Q: The target is a transposase IS200-like domain-containing protein from Candidatus Woykebacteria, possibly just one domain of it, and the binder is a 93-residue minibinder.

Target: MPYRKEALENDYFYHIFNRGVEKRDIYLENKDYIRFINLIKYYRILGPKIRFSLFNPQTHLIGDSTIVEVVAYCLMPNHFHFILKQSREKGISRFISDVCNSYTRYFNLRYDRVGPLFQGNFKAILIDSEEYLLHLSRYIHLNPHNAYMVSDPKLYQWSSLSEYIGVSNESFCRKEEVLSSFSPTNTYLSFINDYRNYAMSLKSINHLLLED

Starting binder: NEAKNKLLDKIFELEDITLYLWHAAFHEVKDKEVIEMAADILFSLVRLSYAVLDSDDDDGEEGKEELRKQIERFNKIKEKYESFSSKLKELLQ

Co-folded model of the target and the binder:
Amino acid sequence: MPYRKEALENDYFYHIFNRGVEKRDIYLENKDYIRFINLIKYYRILGPKIRFSLFNPQTHLIGDSTIVEVVAYCLMPNHFHFILKQSREKGISRFISDVCNSYTRYFNLRYDRVGPLFQGNFKAILIDSEEYLLHLSRYIHLNPHNAYMVSDPKLYQWSSLSEYIGVSNESFCRKEEVLSSFSPTNTYLSFINDYRNYAMSLKSINHLLLED
Amino acid sequence: NEAKNKLLDKIFELEDITLYLWHAAFHEVKDKEVIEMAADILFSLVRLSYAVLDSDDDDGEEGKEELRKQIERFNKIKEKYESFSSKLKELLQ
């Protein structure tokens, strides 16, 4: 049975993720991540679209209504995770299709490749509680650190964590549902750091093994 | 590489299943231990998957031993998953 059986509904939050075909990296250079982020920013907006590659902000207008709100994202070398809120009927499906199809054309041209880049259907899990939303956001933002890509989660450029902690030039994420649970004395960053040291539990175990 | 790809398939499948059950743990059971067991499994699978991806070595003796160690790591995570799954099923009764 497919994991996503029910239709995606407006005003609900979903964990959305997919992987590259054949376990391949889908982002090879910094420019690839930047391209994908620009596609996210472009295709989240409702309205008739020309291809992103032909878009000229000097001569083309974009509306300001959304088909999805991007709550969180993490772009890993061979897969991506989103937390999305659907704003319009079929908004998530349209957004993912537009972003992934546009990116595949870019990637195939850039790396002299043909064929699909992403696995078939994206995966979707309903997020139906604030507690689950908070834990999932932390999981997503900690993925690069737990994969040993960075020594500190703040150092990973290709996730929404930098928006959440106020060090990004980007501001397109809808952060309110997550950040409303935190305060100046109990910050989102401290919430991240509570689990940051999951790899440190391995270090603690190694220390105990040395005592034996 | 076919053995490596089979291991990755198993890792990704277990990660997907665990993500769905993690949601169920929050929605149906709300048991802190079960929620934390699922998180432990998920972080372990993410870490193992990238260790496997980074180890694109040849089929020599070093490569075979590395793969054997990675399969052993996967089996330990699968044992944690079976404990998690059993506890979740018990609590759903």

Where do they meet?

A: The binder's first helix crosses target Arg19, Lys23 and Lys123 and a largely hydrophobic patch that includes Phe17, Ile125, Tyr132 and Tyr139. Its second helix reaches target His79, Asn146 to Met149, and Tyr195. All structures and binding effects here come from calculation, not experiment. In each step, mutated residues are the binder's and the partners they touch are the target's.

Q: Tyr50 lies against Met76, Pro77, His79, Ala147 and Met149, and hydrogen-bonds to Asn78 and His79. What does Tyr50Glu do?

A: Predicted affinity falls sharply, and no reliable complex emerges. Glutamate probably leaves the ring's space unfilled and puts a charge among nonpolar groups.

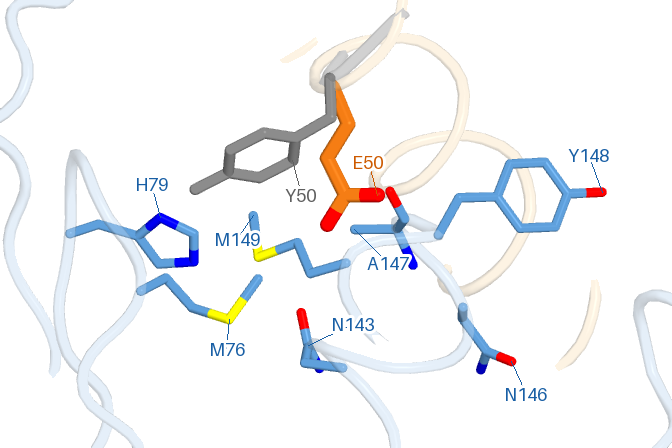
Tyr50Glu overlaid on the earlier pose near Met76, His79 and Met149, with the old side chain gray, the new one orange and target residues blue. Here and below, any dashes link polar atoms that lie close in one sampled model; the text counts only contacts that most of the models share.

Q: Ile17 touches Tyr3, while His23 contacts Ile125 and Tyr132 and hydrogen-bonds to Asp128 and the Leu126 backbone. What about Ile17Trp/His23Arg?

A: The pair is predicted to improve binding and enters the working design. Trp17 rests on Met1 and Pro2. Arg23 keeps histidine's partners and now forms a salt bridge with Asp128, while binder Ala39 gains contact with target Tyr195. The charge pairing plausibly helps, though neither mutation is tried alone.

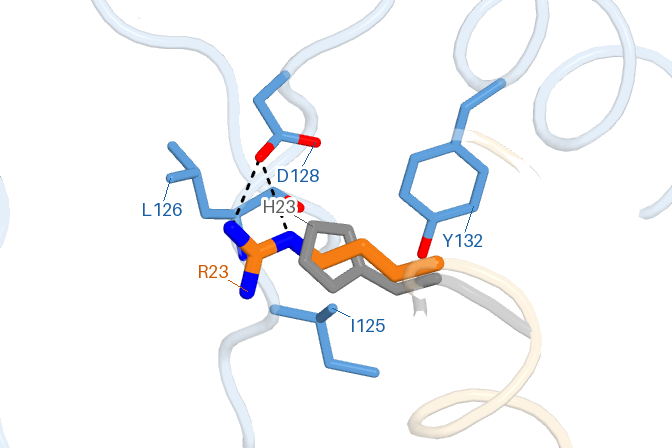
His23Arg beside Ile125, Leu126, Asp128 and Tyr132.

Q: Tyr20 touches Pro2, Phe43 meets Asn146 and Ala199, and Tyr50 fills its niche by His79. How does Tyr20Val/Phe43Tyr/Tyr50Gln fare?

A: It is far less likely to bind, by the model, with no dependable placement. Losing the Tyr50 ring again is a likely cause, but the other mutations may contribute.

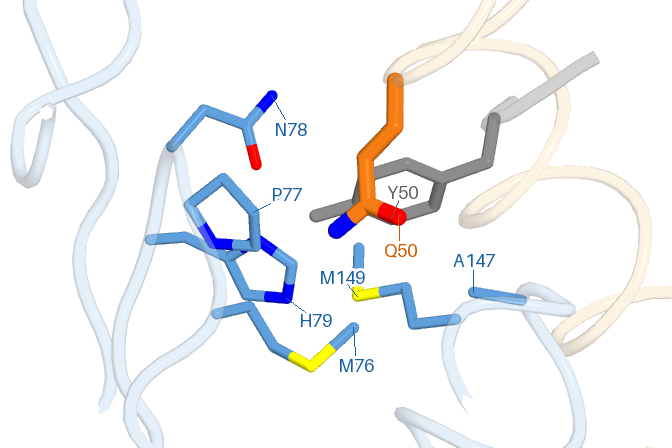
Tyr50Gln overlaid on the earlier pose near Met76, His79 and Met149.

Q: Glu13 grazes Met1, and Phe26 lies against Glu131, Tyr132 and His135. What follows from Glu13Met/Phe26Ser?

A: The modelled interaction gets much weaker and the arrangement becomes uncertain. Serine cannot cover that helix face as a ring does, which makes Phe26Ser the likelier cause.

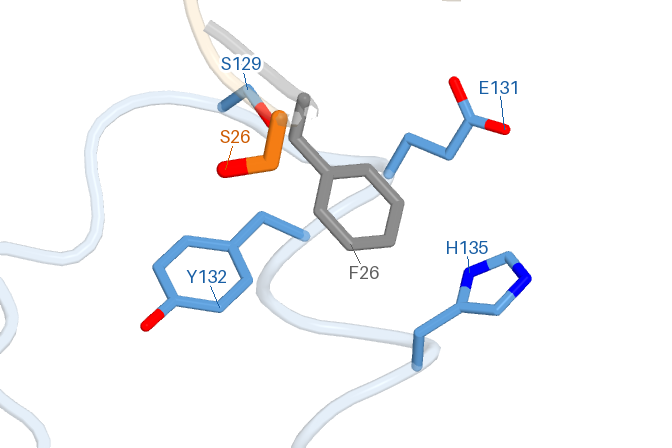
Phe26Ser overlaid on the earlier pose near Glu131, Tyr132 and His135.

Q: Phe12 leans on Arg19 and Lys23, Leu19 on His15, Phe17 and Tyr139, and Leu42 on Tyr139. And Phe12Thr/Leu19Ser/Leu42Ile?

A: This is expected to hurt badly, and no clear complex forms. The mutations probably strip away hydrophobic contact, although their shares cannot be separated.

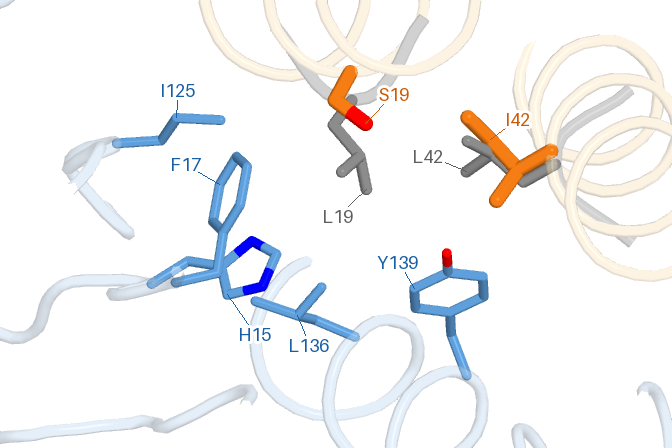
Leu19Ser/Leu42Ile overlaid on the earlier pose near His15, Phe17 and Tyr139.

Q: His27 touches Asp128 and hydrogen-bonds to it. What happens with His27Ser?

A: Predicted affinity rises, and Ser27 joins the working design. Serine keeps the hydrogen bond, and binder Arg23 now also nestles against Asp128. The smaller side chain may give the arginine room.

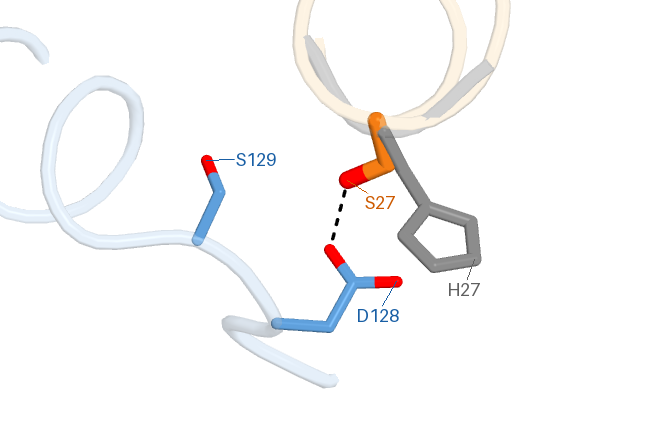
His27Ser beside Asp128 and Ser129.

Q: Lys76, on the third helix, touches Leu209. What does Lys76Arg do?

A: Predicted binding is about the same, so lysine stays. Arginine touches Leu210 instead, apparently an even trade between long, positive side chains.

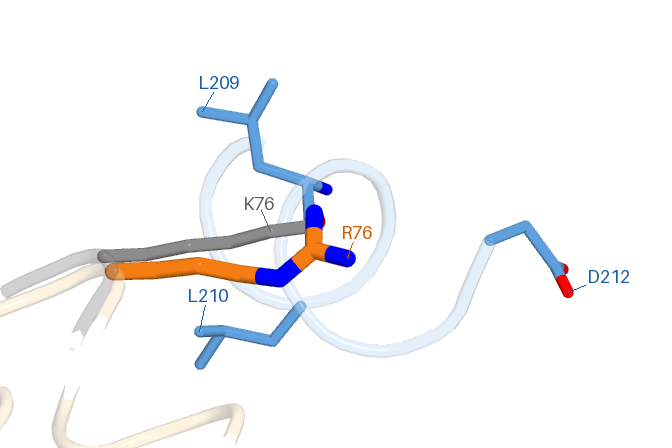
Lys76Arg beside Leu209, Leu210 and Asp212.

Q: Ala39 sits against Tyr195. What about Ala39Leu?

A: It is predicted to impair binding severely, leaving no trustworthy fit. The gap beside Tyr195 is probably too tight for leucine.

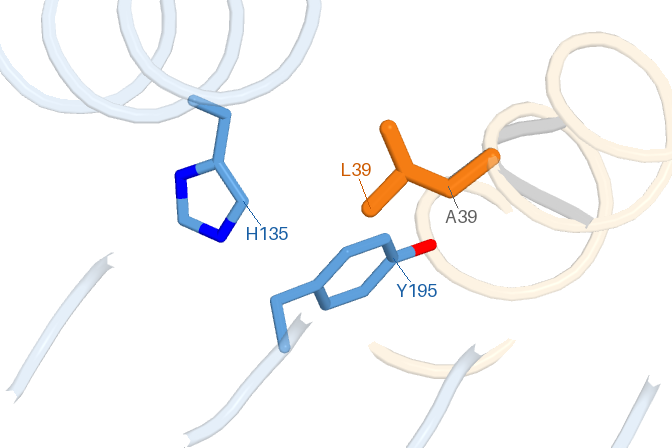
Ala39Leu overlaid on the earlier pose near His135 and Tyr195.

Q: Glu15 forms a salt bridge with Arg19 and a hydrogen bond with Tyr139. How does Glu15Val fare?

A: Predicted affinity drops steeply, and the binder finds no settled position. Valine can make neither bond, which likely leaves those polar groups without a partner.

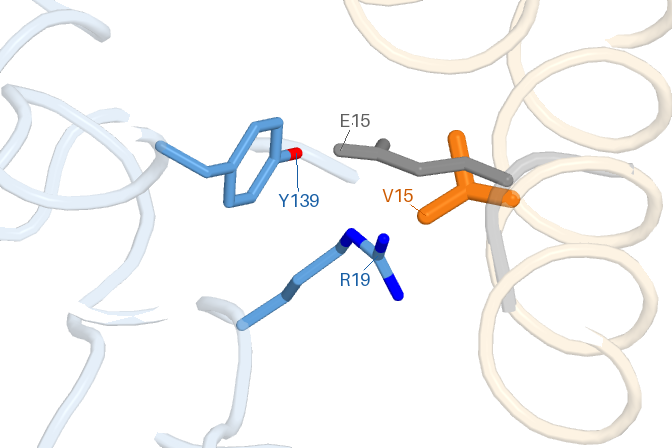
Glu15Val overlaid on the earlier pose near Arg19 and Tyr139.

Q: Asp16 touches Met1 and forms salt bridges with Arg19 and Lys123, while Lys80 hydrogen-bonds to Asn206. And Asp16Arg/Lys80Arg?

A: The modelled interaction gets far weaker, with no credible complex. Reversing the charge at 16 should turn attraction into repulsion, a likelier explanation than the conservative swap at 80.

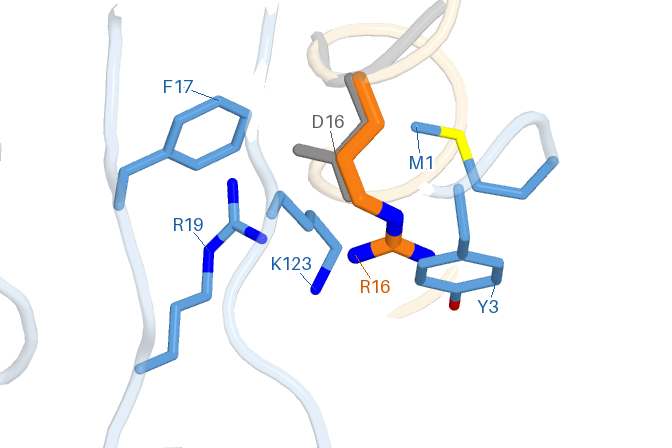
Asp16Arg overlaid on the earlier pose near Arg19 and Lys123.

Q: Glu15 holds Arg19 and Tyr139, and Tyr50 holds Asn78 and His79. What comes of Glu15Tyr/Tyr50Asn?

A: The variant is much less likely to bind, by the model, and its placement is unresolved. It loses both the acid facing Arg19 and the ring at 50, and either loss might suffice.

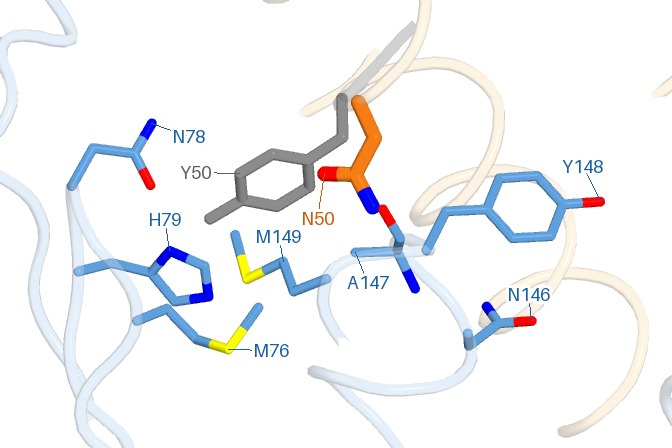
Tyr50Asn overlaid on the earlier pose near Met76, His79 and Met149.

Q: Phe12 covers Arg19 and Lys23, and Tyr50 is still beside Met76 and His79. What about Phe12Asn/Tyr50Glu?

A: It is expected to hurt greatly, with no reliable fit. Tyr50Glu alone had that effect earlier, so this says little about Asn12.

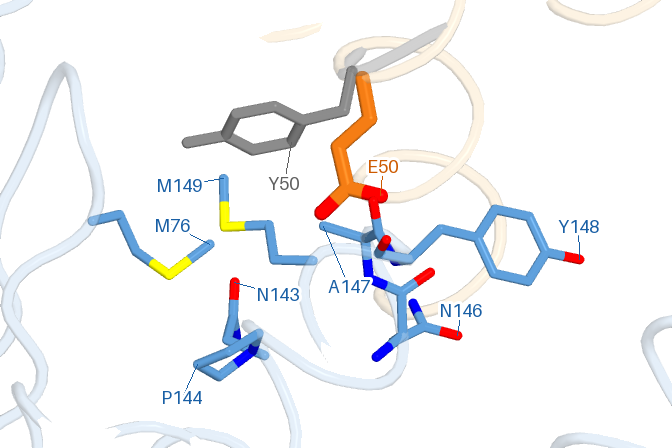
Tyr50Glu overlaid on the earlier pose near Met76, Ala147 and Met149.

Q: Trp17 rests on Met1 and Pro2, and Val46 on Tyr139, Asn143 and Ala147. What does Trp17Leu/Val46Ser do?

A: Predicted affinity holds roughly steady, and the working design is unchanged. Leu17 still reaches Pro2, and Ser46 hydrogen-bonds to Asn143, perhaps offsetting the lost nonpolar contact.

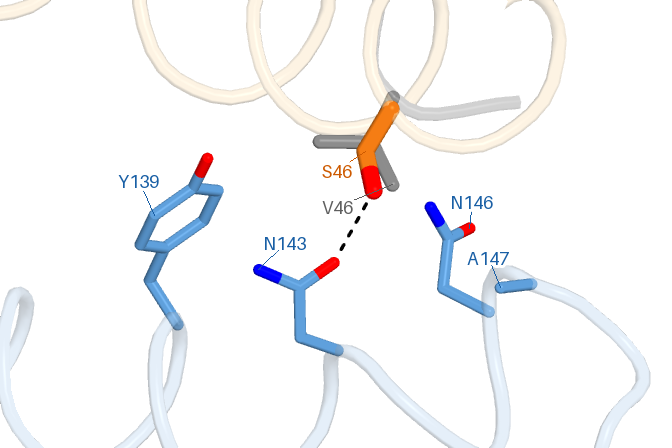
Val46Ser beside Tyr139, Asn143, Asn146 and Ala147.

Q: Leu19 meets His15, Phe17 and Tyr139, and Lys76 meets Leu209. How about Leu19Ile/Lys76Leu?

A: The pair is predicted to impair binding. Ile19 keeps His15 and Phe17 but trades Tyr139 for Ile125, Leu76 makes no lasting contact, and binder Trp22 picks up target Tyr132. Isoleucine's branching may fit less well, or the loss at 76 may be responsible.

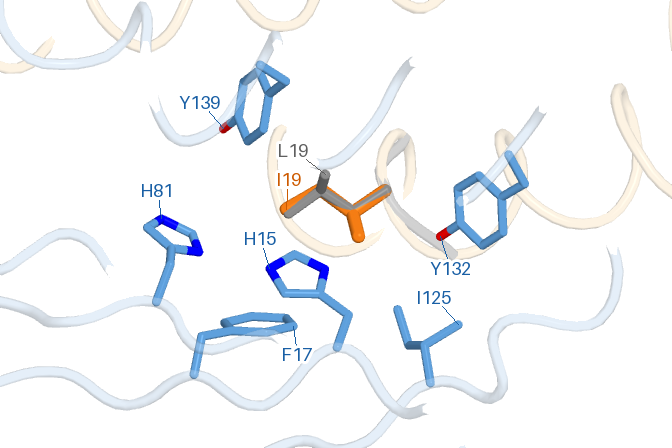
Leu19Ile beside His15, Phe17, Ile125 and Tyr139.

Q: Leu53 only brushes Lys23 and Asn78. What happens with Leu53Tyr?

A: The modelled interaction is about as strong as before, so leucine remains. Tyrosine touches Asp25 and Asn78 and hydrogen-bonds to Asp25 and the backbone of Lys23 and Asp25. These contacts don't explain the lack of gain.

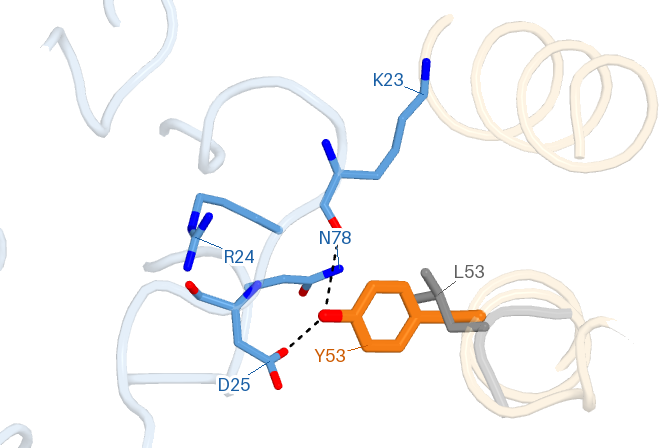
Leu53Tyr beside Lys23, Arg24, Asp25 and Asn78.

Q: Back at Leu19, among His15, Phe17 and Tyr139, what does Leu19Asp do?

A: Predicted affinity plunges, and no convincing complex remains. Burying a charge among those rings is probably costly. Together with the serine and isoleucine variants, this suggests that the site prefers a nonpolar side chain of leucine's shape.

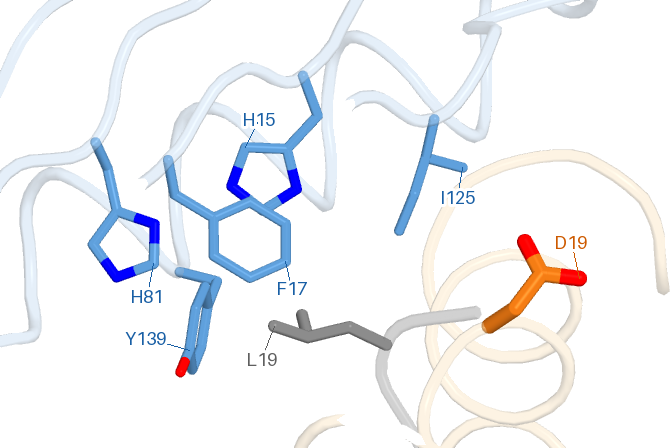
Leu19Asp overlaid on the earlier pose near His15, Phe17 and Tyr139.

Q: Phe12 lies along Arg19 and Lys23. And Phe12Leu?

A: Predicted binding is essentially unchanged, and phenylalanine stays. Leucine touches the same residues, so nonpolar bulk against their long side chains seems enough, even without a ring.

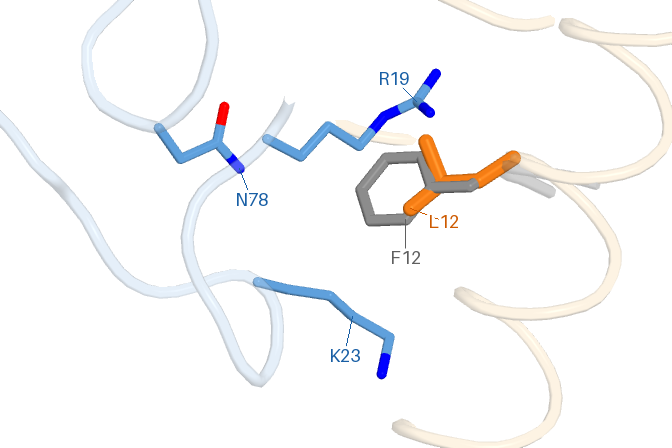
Phe12Leu beside Arg19, Lys23 and Asn78.

Q: Asn5 skims Lys23, Asp40 touches Leu202, and Val46 meets Tyr139, Asn143 and Ala147. What about Asn5Asp/Asp40Asn/Val46Thr?

A: The modelled interaction gets stronger, and all three are carried forward. Asp5 makes a backbone hydrogen bond with Lys23, Asn40 keeps Leu202 and hydrogen-bonds to Tyr195 and Tyr198, and Thr46 sits against Asn146 and Ala147. The backbone of binder Ala39 also bonds to target Tyr195, while binder Phe43 loses contact with target Tyr139 and Leu142. The added hydrogen bonds may explain the gain, but no single mutation can be credited.

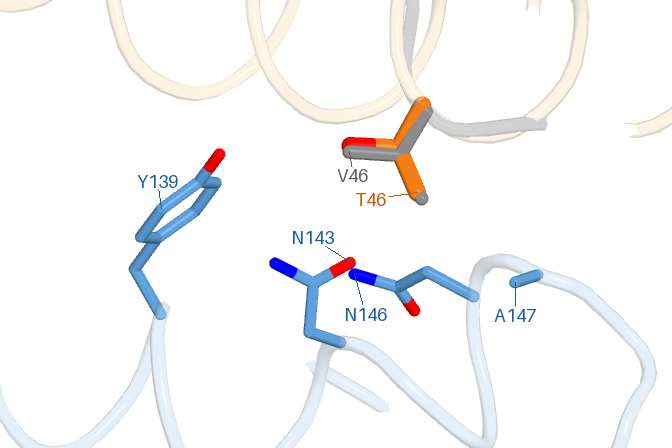
Val46Thr beside Tyr139, Asn143, Asn146 and Ala147.

Q: Which design is best overall?

A: The one carrying Asn5Asp/Ile17Trp/His23Arg/His27Ser/Asp40Asn/Val46Thr. It is predicted to bind far better than the start, and its interface is modelled with confidence.

Final binder: NEAKDKLLDKIFELEDWTLYLWRAAFSEVKDKEVIEMAANILFSLTRLSYAVLDSDDDDGEEGKEELRKQIERFNKIKEKYESFSSKLKELLQ

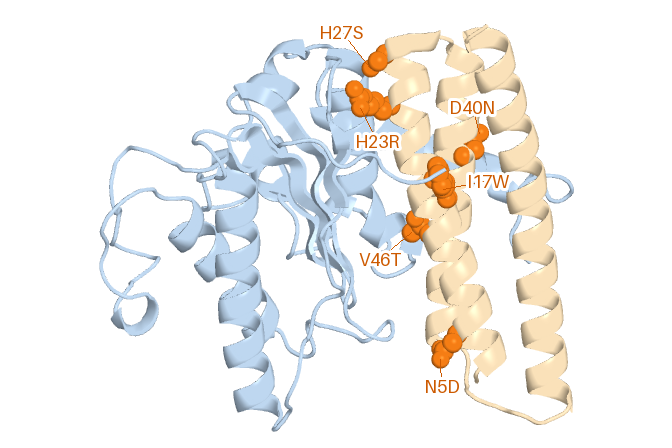
The whole final complex, with the target pale blue, the binder pale orange and side chains that differ from the start as orange spheres.

Q: What does this target want from a binder?

A: The predictions favor tyrosine at binder position 50, against target Met76 and His79, and leucine at 19, against target Phe17 and Tyr139. They favor glutamate at 15 facing target Arg19 and a small residue at 39 beside target Tyr195. On evidence from combined mutations, they also favor an acid at 16 and a ring at 26. Near target Asp128, serine at 27 is expected to help, and probably arginine at 23 too. Asp5, Asn40 and Thr46 are favored as a group. Position 12 accepts phenylalanine or leucine, and 17, 46, 53 and 76 tolerate some variation.

The predictions argue against small or charged polar replacements at 19 and 50, removing or reversing the acids at 15 and 16, and adding bulk at 39.